Researcher: The target is a glutaredoxin domain-containing protein from Siovirus, possibly a single domain of it. The site spans a helix and neighbouring strands and loops.

Target: MQKYTMLTQDNCKYCVAAEGLLASHGHEVDKYDVHDPEVALLVKMLKKTNTVPQLYGPDGQFIGGYTELKEYLNDSST

Starting nanobody: QVQLVESGGGSVQAGGSLRLSCAASGTTSSIDVMGWFRQAPGKEREGVAALMTGSGSTYYADSVKGRFTVSLDNAKNTVYLQMNSLKPEDTALYYCAAAPEVLDLIRRARKGSYWGQGTQVTVSA

Backbone model:
Amino acid sequence: MQKYTMLTQDNCKYCVAAEGLLASHGHEVDKYDVHDPEVALLVKMLKKTNTVPQLYGPDGQFIGGYTELKEYLNDSST
Amino acid sequence: QVQLVESGGGSVQAGGSLRLSCAASGTTSSIDVMGWFRQAPGKEREGVAALMTGSGSTYYADSVKGRFTVSLDNAKNTVYLQMNSLKPEDTALYYCAAAPEVLDLIRRARKGSYWGQGTQVTVSA
Repeated sequence: MQKYTMLTQDNCKYCVAAEGLLASHGHEVDKYDVHDPEVALLVKMLKKTNTVPQLYGPDGQFIGGYTELKEYLNDSST
Repeated sequence: QVQLVESGGGSVQAGGSLRLSCAASGTTSSIDVMGWFRQAPGKEREGVAALMTGSGSTYYADSVKGRFTVSLDNAKNTVYLQMNSLKPEDTALYYCAAAPEVLDLIRRARKGSYWGQGTQVTVSA
């Protein structure tokens, strides 16, 4: 079990999908809403694109969105 | 372990200036990000300004951009927040933070027990 990080927002279908995909692999995810004023500055510093979800691995490696996460998790099996 | 000591808060009239200091001690060689947060009564804590220690890149909340400047004195392991053109809405308890990377700082920002006492800034109309 490892802990991932996801930048998210309300009404984000692929954010929900990404969380479910990680859970199906036994992984946890810390979610940060890009509009939350408490973390907005730090999200600005971390953000790589203008879209959500944005996924980061347990070591802080930027993975990408849902599609990239899916490939990332599948590639670890090959 | 890194220890942080905030100082420089006080009372000032609107339009005035203050300079906050945050001295870091301990195992500071692994710190890649340092920054300032604030919390006004009845509001959520928010990030104010931050600096990447390696590149020197700075980031600011929109509400303070152009008025506040964050800087680092590597020799003293001290980050400063120069606050100019202060407004009553800048009144808050200001906190310093440091972390190995931005992800660590984001995670720590969510934990209520992470924050120390801070330094009070009060701006009168």

Modeller: Every structure and binding outcome here is predicted rather than measured. Numbering runs sequentially along each chain. Initially, the binder's CDR2 loop rests on target M45, while CDR3 reaches across target L42 and L46 to the strands.

Researcher: What does mutating the binder from M to F at position 52 and E to D at 101 do?

Modeller: Predicted binding is about the same, so the parent sequence stays. F52 lies against target M45 as methionine does, and neither acid at 101 holds a steady contact.

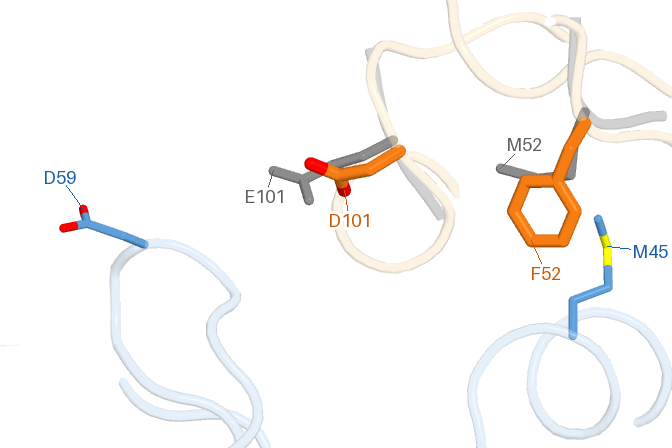
Positions 52 (M to F) and 101 (E to D), old side chains gray and new orange, with target M45 and D59 in blue. These views use one predicted model apiece and draw its polar contacts as dashes; the text follows the consensus of the predictions, so the two can differ.

Researcher: And M to S at position 52 with I to L at 106?

Modeller: This is predicted to leave binding much as it is, and neither mutation is kept. S52 only grazes target M45. L106, still aliphatic, retains target Y32 and L42 and trades L46 for V39.

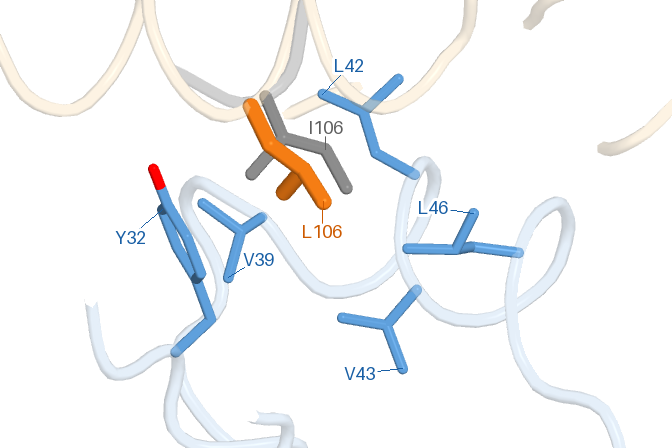
I to L at 106, with target Y32, V39, L42, V43 and L46.

Researcher: What about D to L at position 104 and A to G at 109?

Modeller: Little change is predicted, and the parent sequence stands. Position 104 has no steady contact either way, and glycine gives up only alanine's faint touch on target E38, V39 and L42.

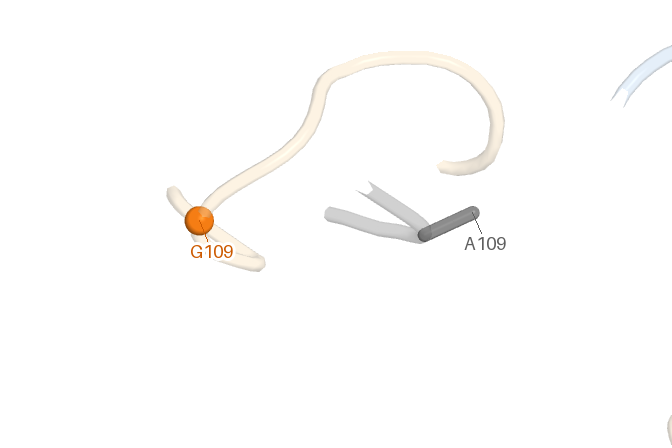
A to G at 109, with the old binder laid onto the new pose.

Researcher: E to D at position 101, with L to T at 105?

Modeller: Binding is predicted to hold level, so neither carries forward. D101 has no steady partner, and the smaller T105 still reaches target L42.

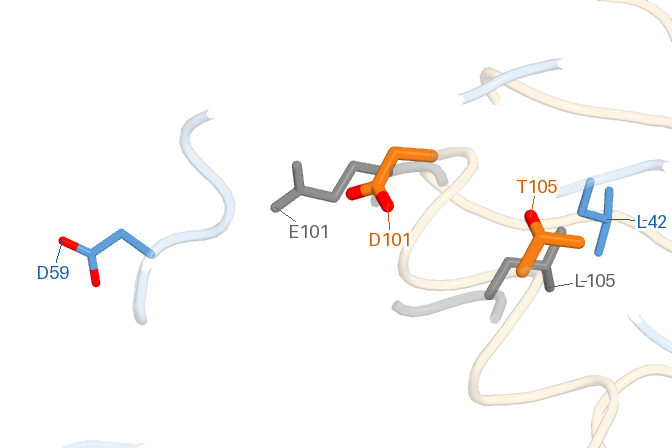
L to T at 105 and E to D at 101, with target L42 and D59.

Researcher: How about Y to W at position 59 and L to D at 103?

Modeller: This step is predicted to weaken binding greatly and is discarded. In the parent sequence, Y59 meets target M45, and L103 sits among target T5, L46, Y56 and G60. The variant cannot be placed reliably. Burying a charge in that largely nonpolar patch is probably costly, though tryptophan may contribute.

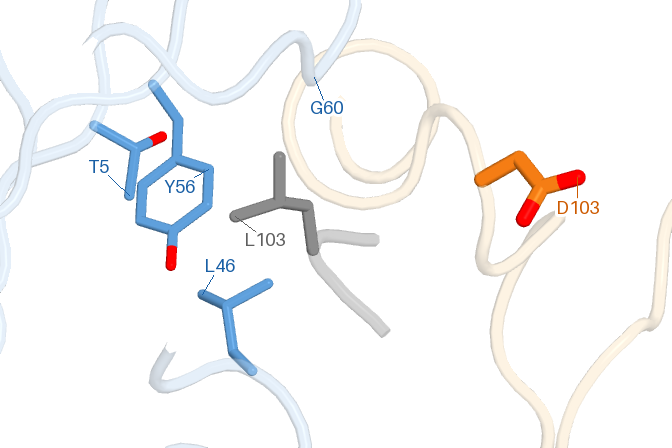
L to D at 103, laid onto the earlier pose, with target T5, L46, Y56 and G60.

Researcher: A to Q at position 50 and Y to V at 59?

Modeller: Together they are predicted to boost binding, and both enter the parent sequence. The old CDR2 residues touch only target M45. Both replacements add target L41, and Q50 also reaches L42. Broader coverage of the helix seems to outweigh losing a hydrogen bond and salt bridge to target K44.

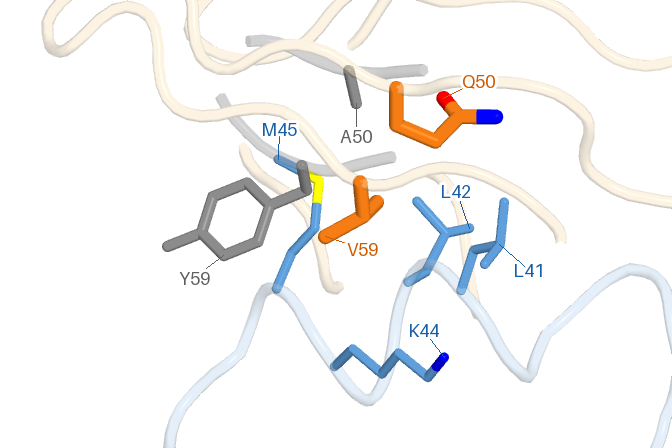
A to Q at 50 and Y to V at 59, with target L41, L42, K44 and M45.

Researcher: What of Q to A at position 50 and M to Y at 52?

Modeller: They are predicted to diminish binding and are dropped. Y52 adds a hydrogen bond to the backbone of target M45, but alanine loses target L41 and L42, suggesting that glutamine's reach matters.

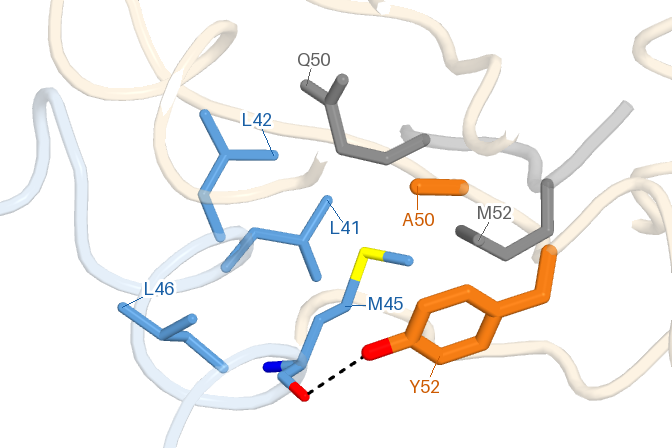
Q to A at 50 and M to Y at 52, with target L41, L42, M45 and L46.

Researcher: M to N at position 52, with I to R at 106?

Modeller: The pair is predicted to weaken binding sharply, so the parent sequence stays. I106 nestles among target Y32, V39, L42, V43 and L46, a hydrophobic pocket likely to resist charged arginine. No dependable model of the variant complex emerges.

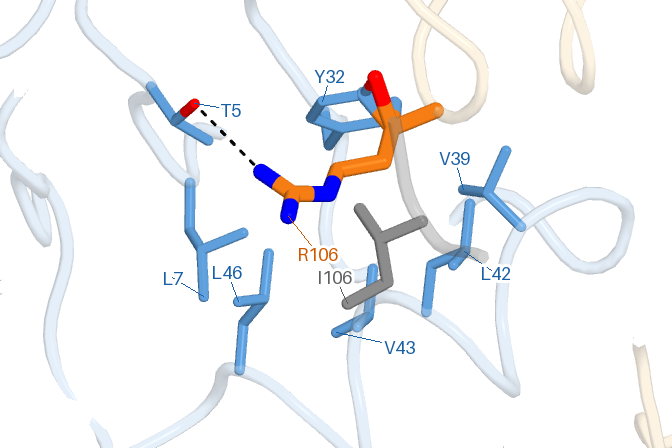
I to R at 106, with target T5, L7, Y32, V39, L42, V43 and L46.

Researcher: And L to V at position 105 with R to K at 107?

Modeller: These are predicted to diminish binding, and neither is retained. V105 still meets target L42. K107 stays against target Y32 but loses arginine's backbone hydrogen bond there and its contact with T5, perhaps loosening CDR3.

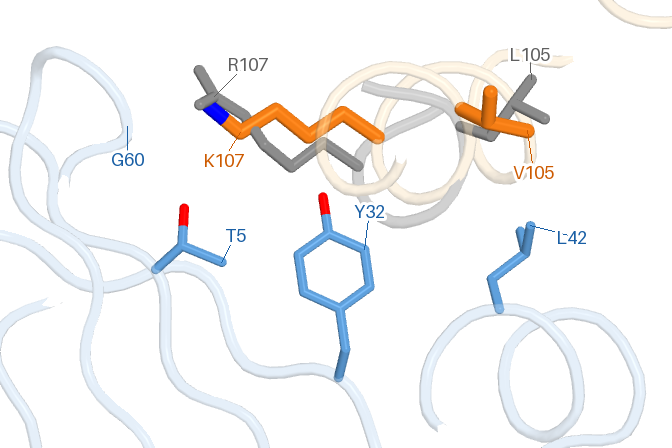
R to K at 107 and L to V at 105, with target T5, Y32, L42 and G60.

Researcher: What follows from M to N at position 52 and A to G at 109?

Modeller: Predicted binding hardly moves, and the parent sequence is unchanged. N52 keeps the contact with target M45, while 109 remains unengaged. Since N52 is tolerated here, R106 is the likelier cause of the earlier sharp drop.

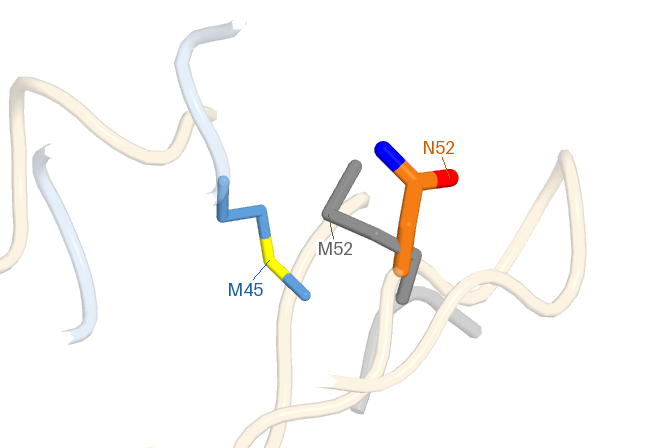
M to N at 52, with target M45.

Researcher: V to I at position 33 and I to F at 106?

Modeller: This step is predicted to weaken binding severely and is set aside. V33, in CDR1, only skims target M45, whereas I106 occupies the pocket. A rigid ring may not fit there, but the variant's placement is uncertain and neither mutation is isolated.

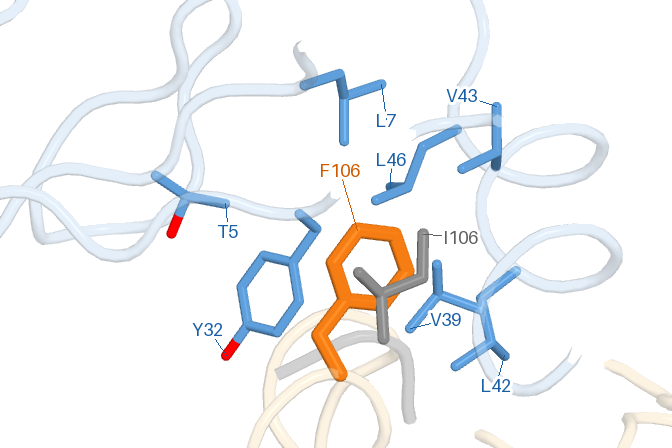
I to F at 106, with target T5, L7, Y32, V39, L42, V43 and L46.

Researcher: How about V to Q at position 33 and L to Y at 51?

Modeller: Binding is predicted to weaken, so both are dropped. Q33 gains target L42, and position 51 still only brushes target M45. Binder R107 loses its backbone hydrogen bond to target Y32, but the local contacts offer no clear explanation.

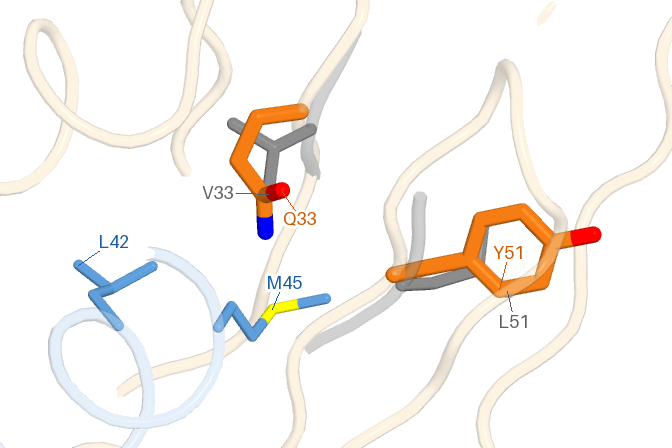
V to Q at 33 and L to Y at 51, with target L42 and M45.

Researcher: S to F at position 57, with L to W at 103?

Modeller: They are predicted to diminish binding and are not kept. F57 settles against target M45. Where L103 meets target Y56 and G60, tryptophan spreads over T5, L7, Y32, L46 and Y56. Its bulk may disturb binder R107, whose backbone hydrogen bond to target Y32 gives way to a bond with T5.

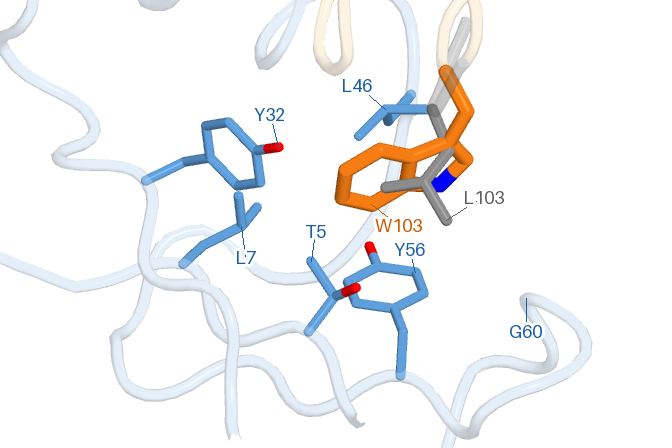
L to W at 103, with target T5, L7, Y32, L46, Y56 and G60.

Researcher: R to H at position 107 and R to P at 108?

Modeller: The combination is predicted to weaken binding, leaving the parent sequence in place. H107 hydrogen bonds to target T5 but releases Y32. Proline touches target Y32 yet forfeits arginine's salt bridge to E38. Either loss could matter.

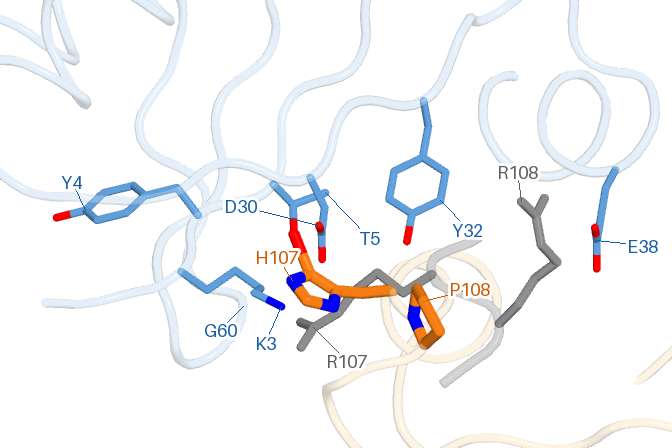
R to H at 107 and R to P at 108, with target T5, D30, Y32 and E38.

Researcher: What about R to N at position 107 and A to N at 109?

Modeller: This step is predicted to strengthen binding and becomes the parent sequence. N107 hydrogen bonds to target T5, D30 and Y32, where arginine bonds only to Y32, so a compact amide appears to suit this polar patch. Position 109, previously free, lightly touches target K3, D30 and Y32.

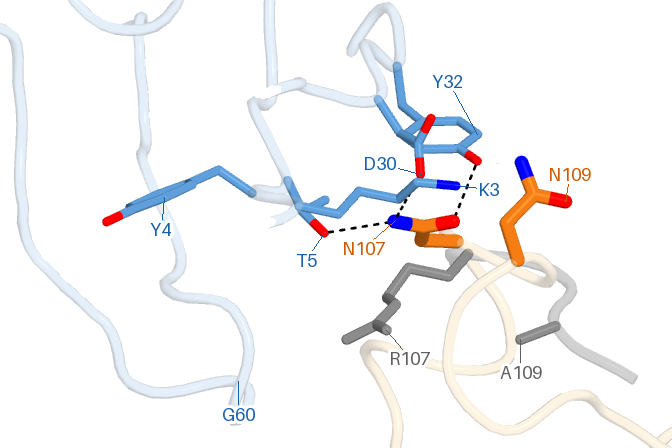
R to N at 107 and A to N at 109, with target K3, T5, D30 and Y32.

Researcher: V to F at position 33 and T to W at 58?

Modeller: These are predicted to diminish binding greatly and are discarded. F33 presses on target L42 and M45, while W58, like threonine, scarcely reaches M45. Binder D62 loses the salt bridge to target K44 regained in the preceding step. Crowding is possible, but the contacts hardly explain so large a drop.

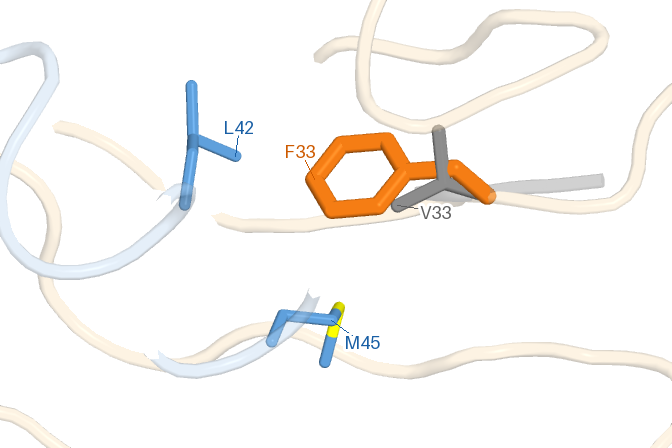
V to F at 33, with target L42 and M45.

Researcher: And V to M at position 59 with R to I at 110?

Modeller: The pair is predicted to boost binding, and both join the parent sequence. M59 adds target K44 to valine's L41 and M45. I110 rests on target D59 and G60, which arginine only grazes. Closer packing at either spot may help.

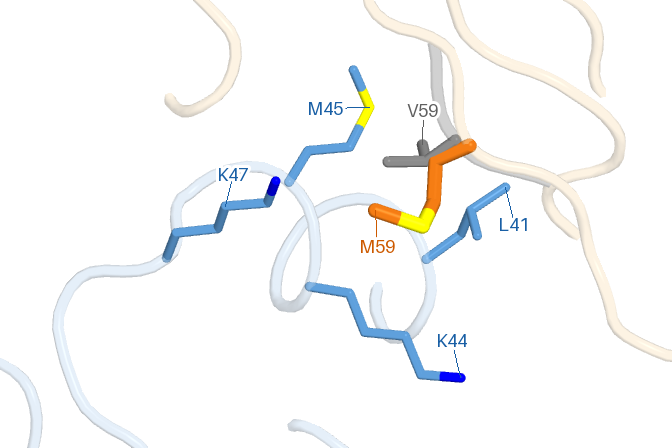
V to M at 59, with target L41, K44, M45 and K47.

Researcher: M to Y at position 59 and N to R at 107?

Modeller: Restoring these starting residues is predicted to weaken binding sharply, so neither is kept. Y59 loses target K44, and R107 lacks asparagine's hydrogen bonds to target T5, D30 and Y32, plausibly a major cost.

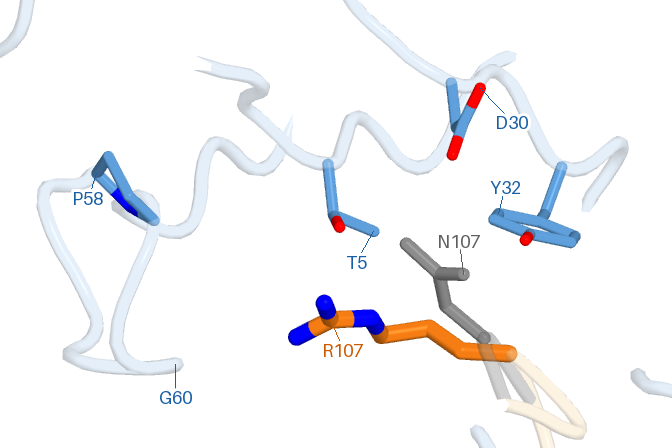
N to R at 107, with target T5, D30, Y32, P58 and G60.

Researcher: What of N to T at position 107 and I to Y at 110?

Modeller: Binding is predicted to diminish greatly, and the parent sequence stands. T107 touches target Y32 without asparagine's hydrogen bonds, and Y110 leaves target D59 and G60. Both losses may contribute.

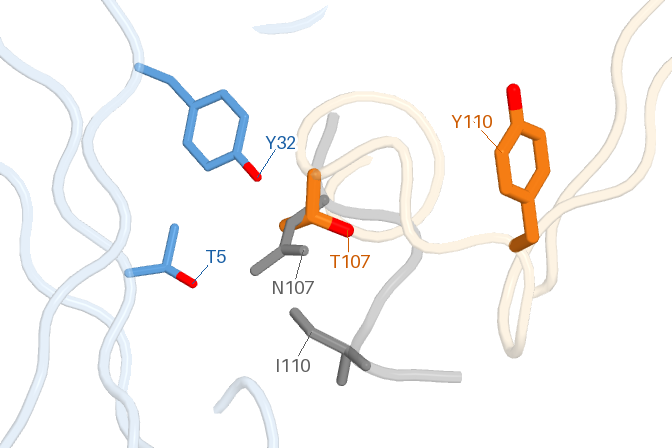
N to T at 107 and I to Y at 110, the old binder laid onto the new pose, with target T5 and Y32.

Researcher: Which design is best overall?

Modeller: The one carrying Q50, M59, N107, N109 and I110. Together these mutations are predicted to strengthen binding greatly over the start, with a confidently modelled interface.

Final nanobody: QVQLVESGGGSVQAGGSLRLSCAASGTTSSIDVMGWFRQAPGKEREGVAQLMTGSGSTMYADSVKGRFTVSLDNAKNTVYLQMNSLKPEDTALYYCAAAPEVLDLINRNIKGSYWGQGTQVTVSA

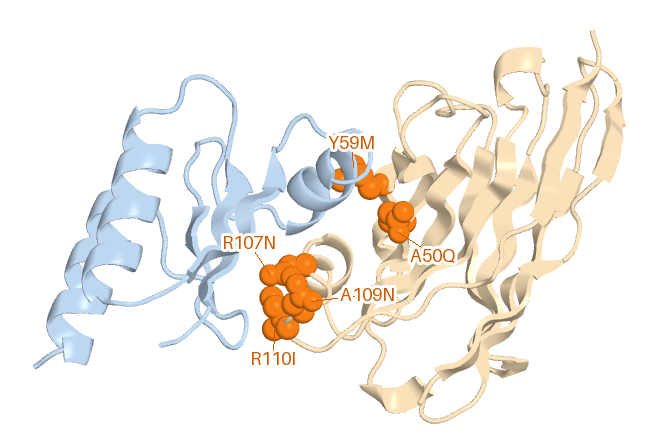
The final complex, target pale blue and binder pale orange, with side chains that differ from the start as orange spheres.

Researcher: What does this target want from a binder?

Modeller: The predictions favor covering the target's hydrophobic helix face, L41, L42, M45 and L46, with long, flexible side chains at binder positions 50 and 59 and aliphatic ones at 102, 103 and 106. They also favor asparagine at 107, bonding to target T5, D30 and Y32, and isoleucine at 110 against target D59 and G60. Binder framework residues F37 and R45 hold target E38.

Binder position 52 tolerates several side chains. Paired mutations leave individual blame uncertain, but the predictions argue against charges or aromatic rings at 103 and 106, larger residues at 33, and giving up the hydrogen bonds at 107.